Nanobody substitutions against a RelE/ParE family toxin

The surface this nanobody covers is a largely helical face, bordered by a strand, on a Duganella toxin of the type II toxin-antitoxin RelE/ParE family. It mixes nonpolar patches with polar and charged side chains. The structures here are computed, and every verdict on binding comes from calculation rather than experiment.

Target sequence: MTLPITFDPAATADVVDAVHWYEGQRKGLGARFYAEMTRVVKLAAAHPLRYPLTQSDIRRISLHRFPYSIYFRVEPKRLVVLAVFHARRNPSRLTP

Starting nanobody: QVQLVESGGGLVQPGGSLRLSCAASGFTISDVAIGWYRQAPGKQRELVARFLKGIPPGYADSVKGRFTISGDNAKNTVYLQMNSLKPEDTAVYYCNALPMDLVNLGGIDIYWGQGTQVTVSS

The predicted pose of the binder on its target:
């Protein structure tokens, strides 16, 4: 039922950048961002086809407490996280 | 015991260069995200550069082309090479380590060094 999760290298960089940014704003805020991000990715992995397509085969799920969205692809045997973008960011890196 | 120790700060004229070191103990820097932050008086800490082995380094727009972050696994040390320094680069520079488990979506730990002063003054 729950798909294994893989982060693309670019998505890993997105997570690192976001956690660093929030931790720089307030001690512990990066950890809060990470906790919600991982919870939301697990939710997507449990219900991978529930979330809407944005373009081609890329789906999106948004965080509640942070203005970020998780972009992912559902593959036959895994969920691949492609990007973790701030809501105001242009998702140009995801263009096919 | 986890410890991060910054060094290499000092006083330098505009246009000069410094190399900061962040020496880690109690953990191995491979597979750990390392960031350099700076904080000028009266301002919030800002991320300057981040390093993770196997991922292209990231830089704040204000330092792109002037600063370079790199790692030396044998010395368990991350460096920040700062070239073409400007007075607005004056700050206390901190390194930070973020062990996180994106494979198992496990927890995250956050470690900070004590900082090293960089002063760019004519």
């Amino acid at each position: 039922m729950t798909l294994p999760i893989t982060f693309d290298p670019a998505a890993t960089a997105d997570v690192v950048d976001a956690v660093h940014w929030y931790e720089g704003q307030r001690k512990g805020l990066g950890a809060r961002f990470y906790a919600e991000m991982t919870r939301v990715v697990k939710l997507a992995a449990a219900h991978p086809l529930r979330y809407p397509l944005t373009q081609s085969d890329i789906r999106r799920i948004s965080l509640h407490r942070f203005p970020y969205s998780i972009y992912f692809r559902v593959e036959p045997k895994r969920l691949v996280v492609l990007a973790v973008f701030h809501a105001r960011r242009n998702p140009s890196r995801l263009t096919p | 015991q986890v410890q991060l120790v910054e060094s290499g700060g000092g006083l330098v004229q505009p246009g000069g260069s410094l190399r900061l070191s962040c020496a880690a103990s109690g953990f191995t820097i491979s597979d750990v995200a390392i960031g350099w932050y700076r904080q000028a008086p009266g301002k919030q800490r800002e991320l300057v550069a981040r390093f993770l082995k196997g991922i292209p380094p990231g830089y704040a727009d204000s330092v792109k082309g002037r600063f370079t972050i790199s790692g030396d696994n044998a010395k368990n040390t991350v460096y920040l090479q700062m070239n073409s320094l400007k007075p607005e680069d004056t700050a206390v520079y901190y390194c930070n380590a973020l062990p996180m488990d994106l494979v198992n979506l496990g927890g995250i730990d956050i470690y900070w060094g004590q900082g090293t002063q960089v002063t760019v003054s004519s």

Numbering is sequential along each chain, not by an antibody scheme. Substitutions are always in the binder, and each round is built on and compared with the best design so far.

Round 1. A33V/L98N/L105G changes three nonpolar contacts. Binder A33 rests against target V16, L98 against V19 and H20, and L105 among I5, F7, T38, V41 and K42. The combination is predicted to impair binding and is dropped. No reliable placement emerges, so new contacts cannot be read. Removing two leucines probably costs hydrophobic burial, though their separate effects are unknown.

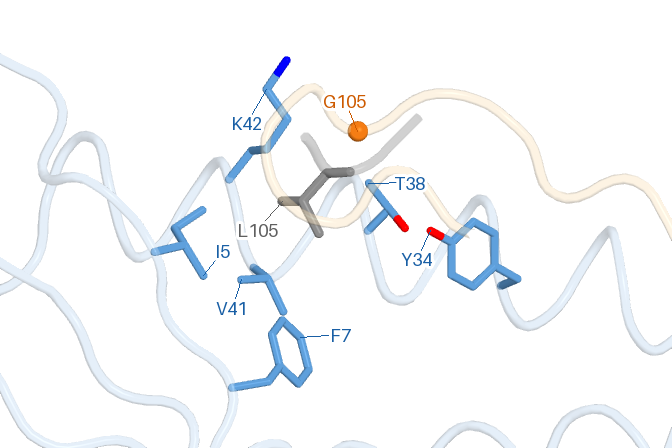
L105G beside target I5, F7, T38, V41 and K42, with the old side chain gray, the new one orange and target residues blue, as in all close-ups. These views use one predicted model apiece and draw its polar contacts as dashes; the text follows the consensus of the predictions, so the two can differ.

Round 2. G35D/L98R replaces a glycine that grazes target H20 and the leucine lying against V19 and H20. This pair is computed to be unfavorable, and the starting design stays. The model cannot settle on a binding arrangement. Charges may be hard to accommodate where the two proteins fit closely and exclude water.

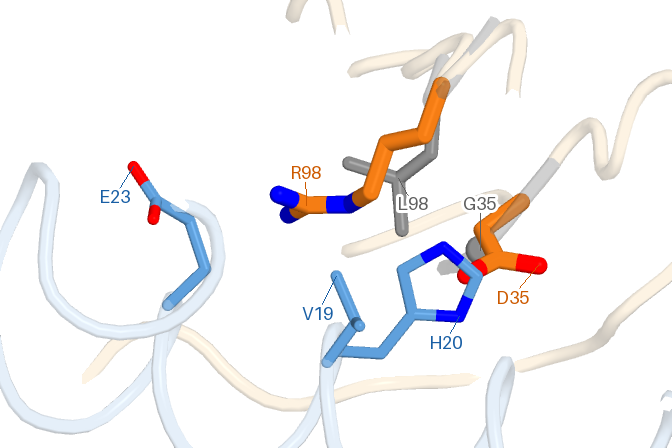
L98R and G35D near target V19, H20 and E23.

Round 3. G106R/I108F alters CDR3, where the G106 backbone hydrogen-bonds to target Y34 and I108 touches A31 and Y34. The pair is predicted to improve binding and is carried forward. R106 keeps the backbone bond, F108 touches Y34 but not A31, and binder L105 loses V41. These contacts do not explain the gain.

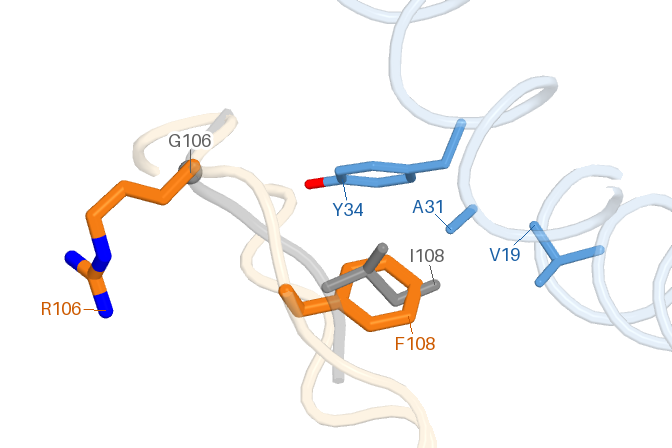
I108F and G106R with target V19, A31 and Y34.

Round 4. A33S/F108I adds a hydroxyl to the alanine beside target V16 and returns the phenylalanine on Y34 to isoleucine. Predicted binding is essentially unchanged, so neither is kept. S33 retains V16 and hydrogen-bonds to H20, while I108 regains A31. In the framework, Y37 adds contact with target H20 and G24, and Q44 bonds to Q25. More contacts need not mean a better design.

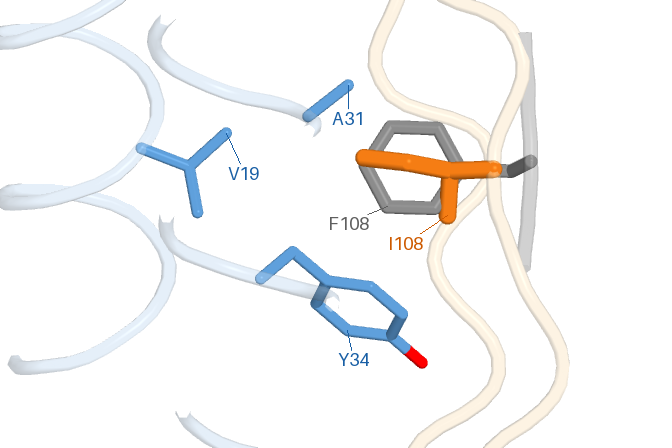
F108I with target V19, A31 and Y34.

Round 5. I55V/N96L/L98Q trims the isoleucine on target P9 and A13, makes nonpolar an asparagine that skims H20 and E23, and makes polar the leucine on V19 and H20. The set is computed to be strongly unfavorable and is discarded. Yet V55 keeps both partners, L96 still skims H20, and Q98 keeps its neighbors and hydrogen-bonds to H20. Burying an amide against V19 may cost more than that bond repays.

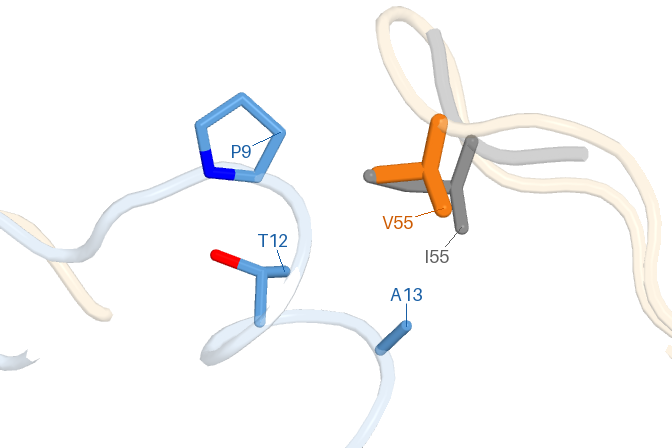
I55V with target P9, T12 and A13.

Round 6. T28S/A33S changes two CDR1 residues: T28 has no lasting contact with the target, and A33 touches V16. Binding is predicted to improve, and both serines are kept. S28 stays clear of the target, while S33 trades V16 for a hydrogen bond to H20. The framework gains of round 4 recur, although binder L102 loses Y34. A small hydroxyl plausibly suits the histidine, but A33S brings no net gain alongside F108I in round 4, so its share is uncertain.

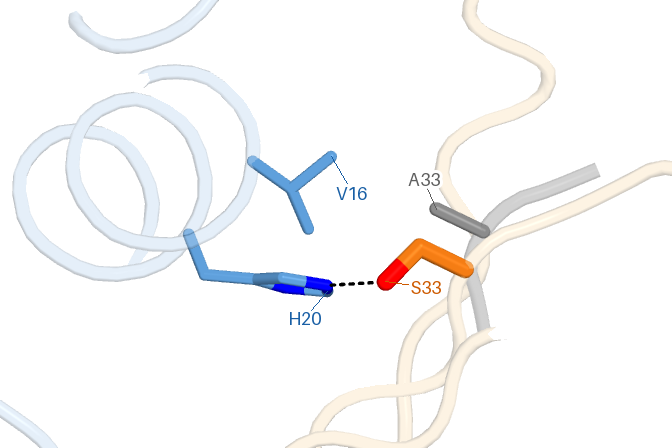
A33S with target V16 and H20.

Round 7. I34T/L98I changes an isoleucine at the fringe of target H20 and reshapes the leucine on V19 and H20. The pair is computed to be about neutral and is not adopted. T34 remains peripheral, and I98 keeps both contacts. Binder W112 gains a hydrogen bond to E23, while I55 loses P9. Position 98 seems to tolerate another nonpolar side chain of equal size.

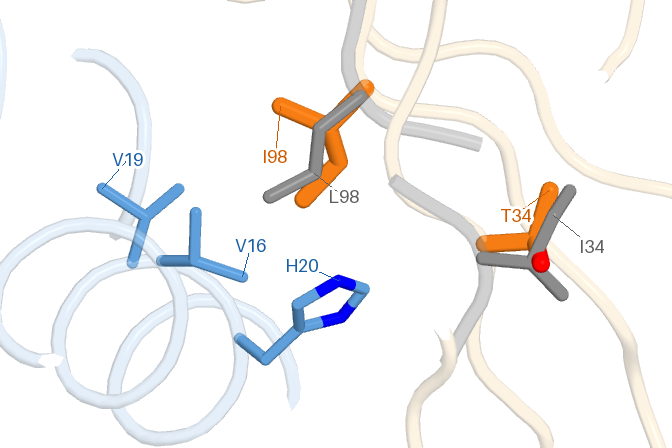
L98I and I34T with target V16, V19 and H20.

Round 8. P57A/F108Y removes a proline with no persistent target contact and adds a hydroxyl to the ring on target Y34. Together they are predicted to impair binding severely and are set aside. Y108 reaches V19, G30, A31 and Y34, bonding to the backbone of G30 and A31. However, binder S33 and R50 lose their contacts with H20, and Y37 loses G24. The tyrosine may shift the binder, or losing the proline may loosen CDR2.

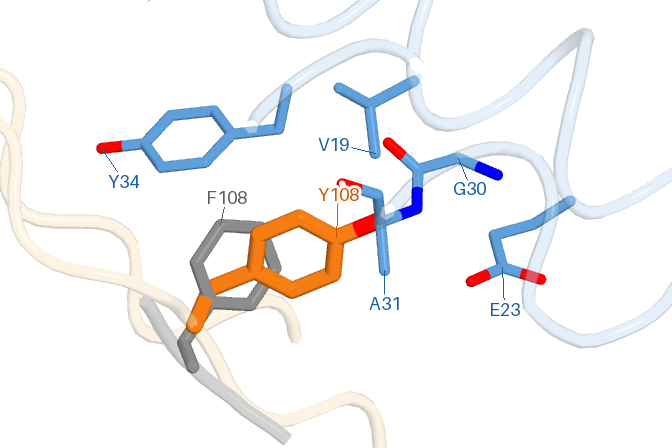
F108Y with target V19, E23, G30, A31 and Y34.

Round 9. In Y59T/N96H/D101M, Y59 lies clear of the target, N96 now hydrogen-bonds to H20, and the D101 backbone bonds to Y34. The computed effect is highly unfavorable, and all three are dropped. H96 lies against E23 with no bond to H20, and M101 only brushes Y34. Binder M100 and R106 also lose Y34, and L105 loses F7. Losses spread along CDR3 suggest that the loop sits differently.

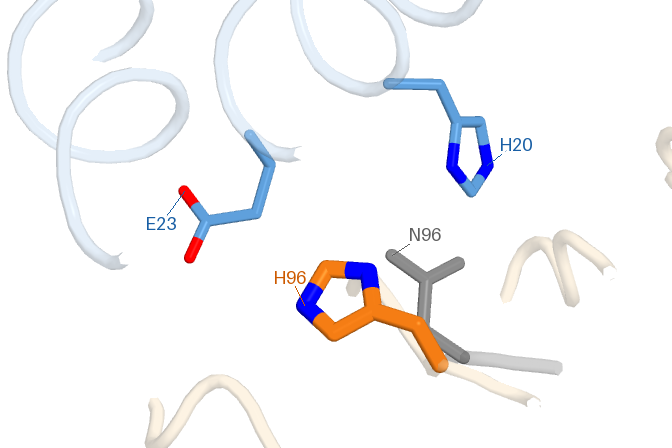
N96H with target H20 and E23.

Round 10. L98N/L105W replaces the leucine on target V19 and H20 and the one among F7, T38 and K42. This is predicted to impair binding greatly and goes no further. The modelled complex is too uncertain to show new contacts. Tryptophan may be too bulky here, but L98N, shared with round 1, could account for both setbacks.

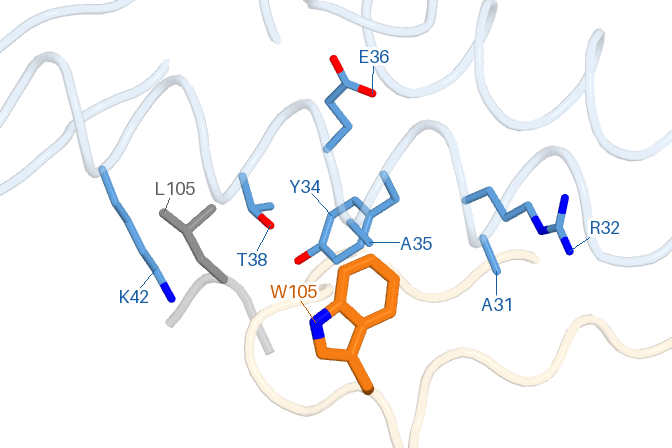
L105W laid onto the earlier design's pose, near target Y34, A35, T38 and K42.

Round 11. S33L/R50E/G58I changes the serine bonded to target H20, an arginine that touches V16 and H20 and forms a salt bridge with D17, and a glycine without regular target contact. The trio is computed to be very unfavorable and is abandoned. No dependable pose is found. Glutamate would probably repel D17, and leucine cannot make the serine's hydrogen bond.

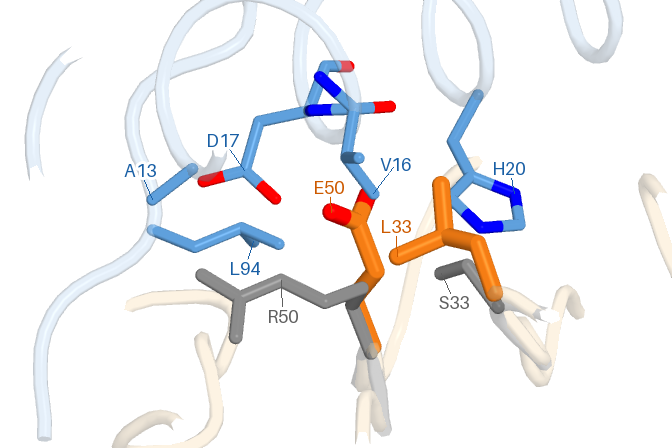
R50E and S33L laid onto the earlier design's pose, near target V16, D17 and H20.

Round 12. I55L/P99L/F108I changes the isoleucine on target P9, a proline that does not engage the target, and the phenylalanine on Y34. These are predicted to improve binding, and all are carried forward. L55 covers both P9 and A13, I108 regains A31, and L99 makes no lasting contact. Binder L105 gains I5 and a backbone bond to K42, and K64 meets T95, although R106 loses its bond to Y34. Better seating of the loops is a plausible cause, with no single substitution isolated.

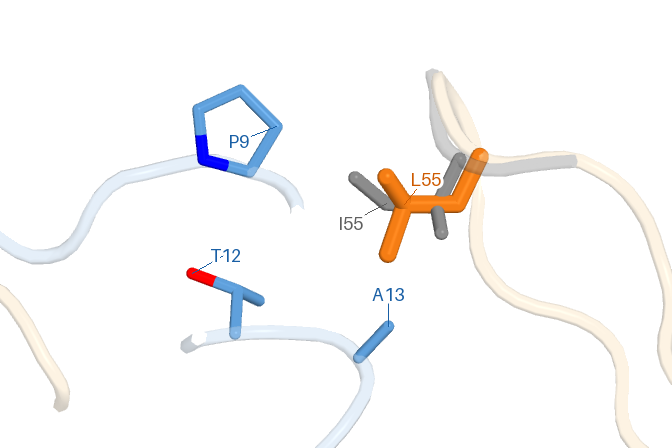
I55L with target P9, T12 and A13.

Round 13. G35D/L55F puts an acid in place of the glycine grazing target H20 and enlarges the leucine on P9 and A13. A large impairment of binding is predicted, so the best design so far stands. F55 keeps both partners. D35 presses against H20 and hydrogen-bonds to it, while binder S33 loses its own bond there and Y37 loses G24. As in round 2, aspartate may crowd the histidine's surroundings.

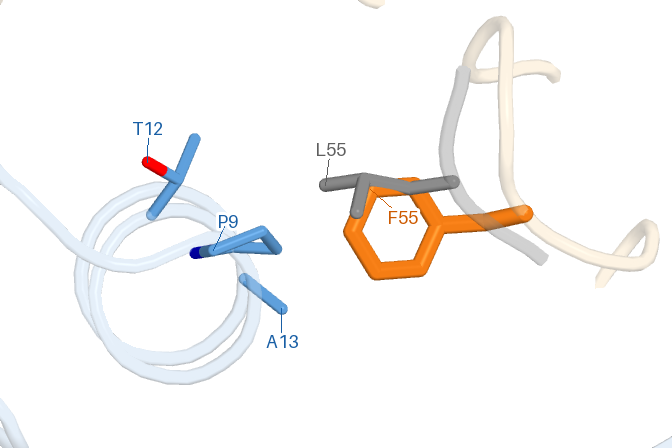
L55F with target P9, T12 and A13.

Round 14. G107T/I108V changes a glycine whose backbone bonds to target Y34 and shortens the isoleucine on A31 and Y34. The pair is computed to be unfavorable and is not retained. V108 keeps both contacts, but T107 loses the bond, while the R106 backbone regains one. Binder L47 and Y59 lose contacts with the target's tail at L94 and T95. Glycine may allow a backbone shape that threonine resists.

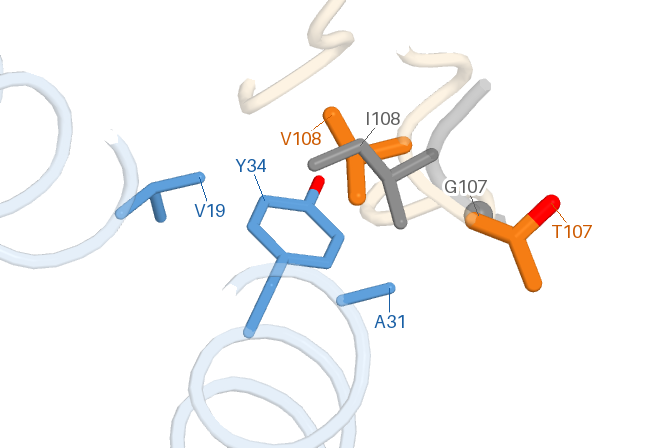
I108V and G107T with target V19, A31 and Y34.

Round 15. Y59I/R106K replaces a tyrosine that now touches target P96 and bonds backbone to backbone with T95, and an arginine that only brushes Y34. Predicted binding hardly changes, and the pair is left behind. K106 remains peripheral and I59 leaves the tail, while binder L47 loses L94, R50 loses V16 and L55 loses P9. These tail contacts appear to contribute little.

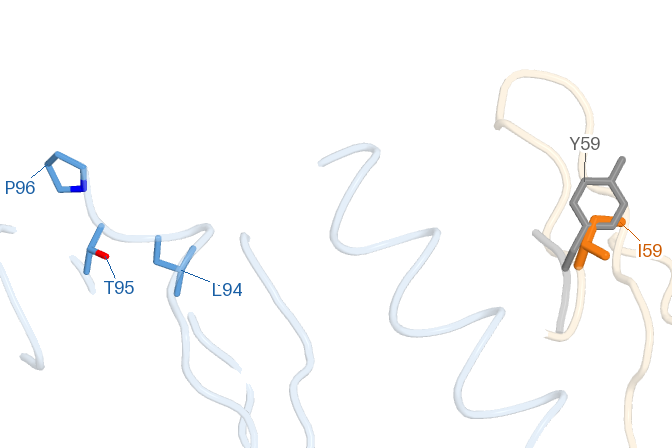
Y59I with target L94, T95 and P96.

Round 16. P57T/L105Y/I108A changes a proline skimming target T95 and P96, the leucine among I5, F7, T38 and K42, and the isoleucine on A31 and Y34. The set is predicted to impair binding sharply and is rejected. Y105 keeps those neighbors but loses the backbone bond to K42, A108 loses A31, and several tail contacts disappear. Extra bulk at 105 and too little at 108 may both spoil the fit.

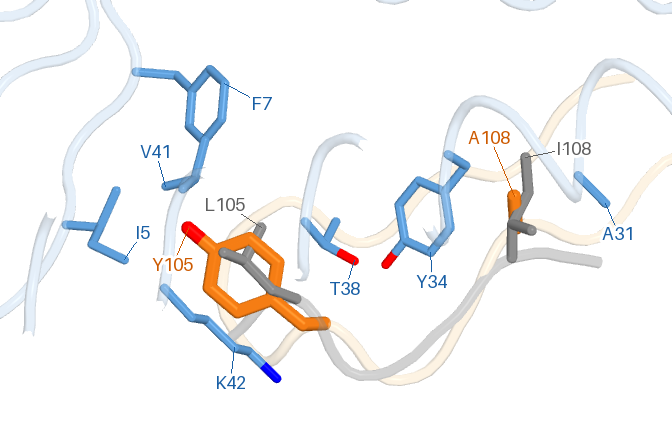
L105Y and I108A with target I5, F7, A31, Y34, T38 and K42.

The overall best is the round 12 design, carrying T28S/A33S/I55L/P99L/G106R, with position 108 back to isoleucine. Its interface is modelled with confidence, and it is predicted to bind far better than the start.

Final nanobody: QVQLVESGGGLVQPGGSLRLSCAASGFSISDVSIGWYRQAPGKQRELVARFLKGLPPGYADSVKGRFTISGDNAKNTVYLQMNSLKPEDTAVYYCNALLMDLVNLRGIDIYWGQGTQVTVSS

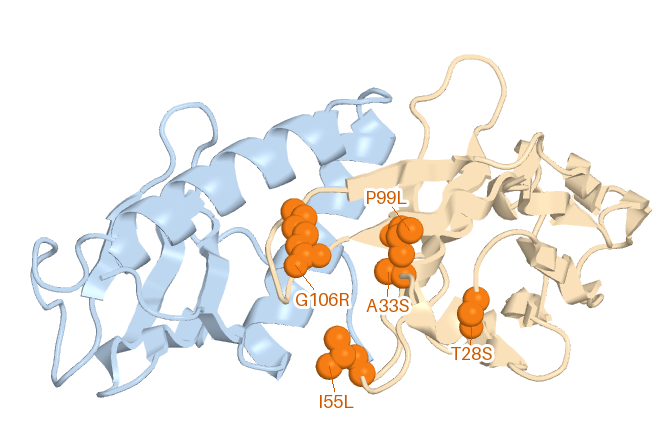
The final complex, with the target pale blue, the binder pale orange and side chains that differ from the start as orange spheres.

The predictions favor a binder organized around target H20 and Y34. H20 takes hydrogen bonds from neutral binder residues S33, Y37 and N96, while R50 supplies a positive charge for nearby D17. Y34 takes backbone bonds from D101 and G107 and nonpolar contact from M100 and I108. Medium-sized aliphatic side chains suit the remaining patches: leucine at 55 for P9 and A13, leucine or isoleucine at 98 for V19, and leucine at 105 for I5, F7 and T38.

Because substitutions come in groups, the cautions are inferences. The predictions disfavor polar or charged residues at 98, aspartate at 35, charge reversal at 50, glycine or large aromatics at 105, tyrosine or smaller side chains at 108, and replacing P57 or G107. They give little reason to accept a new hydrogen bond at the expense of the network around H20.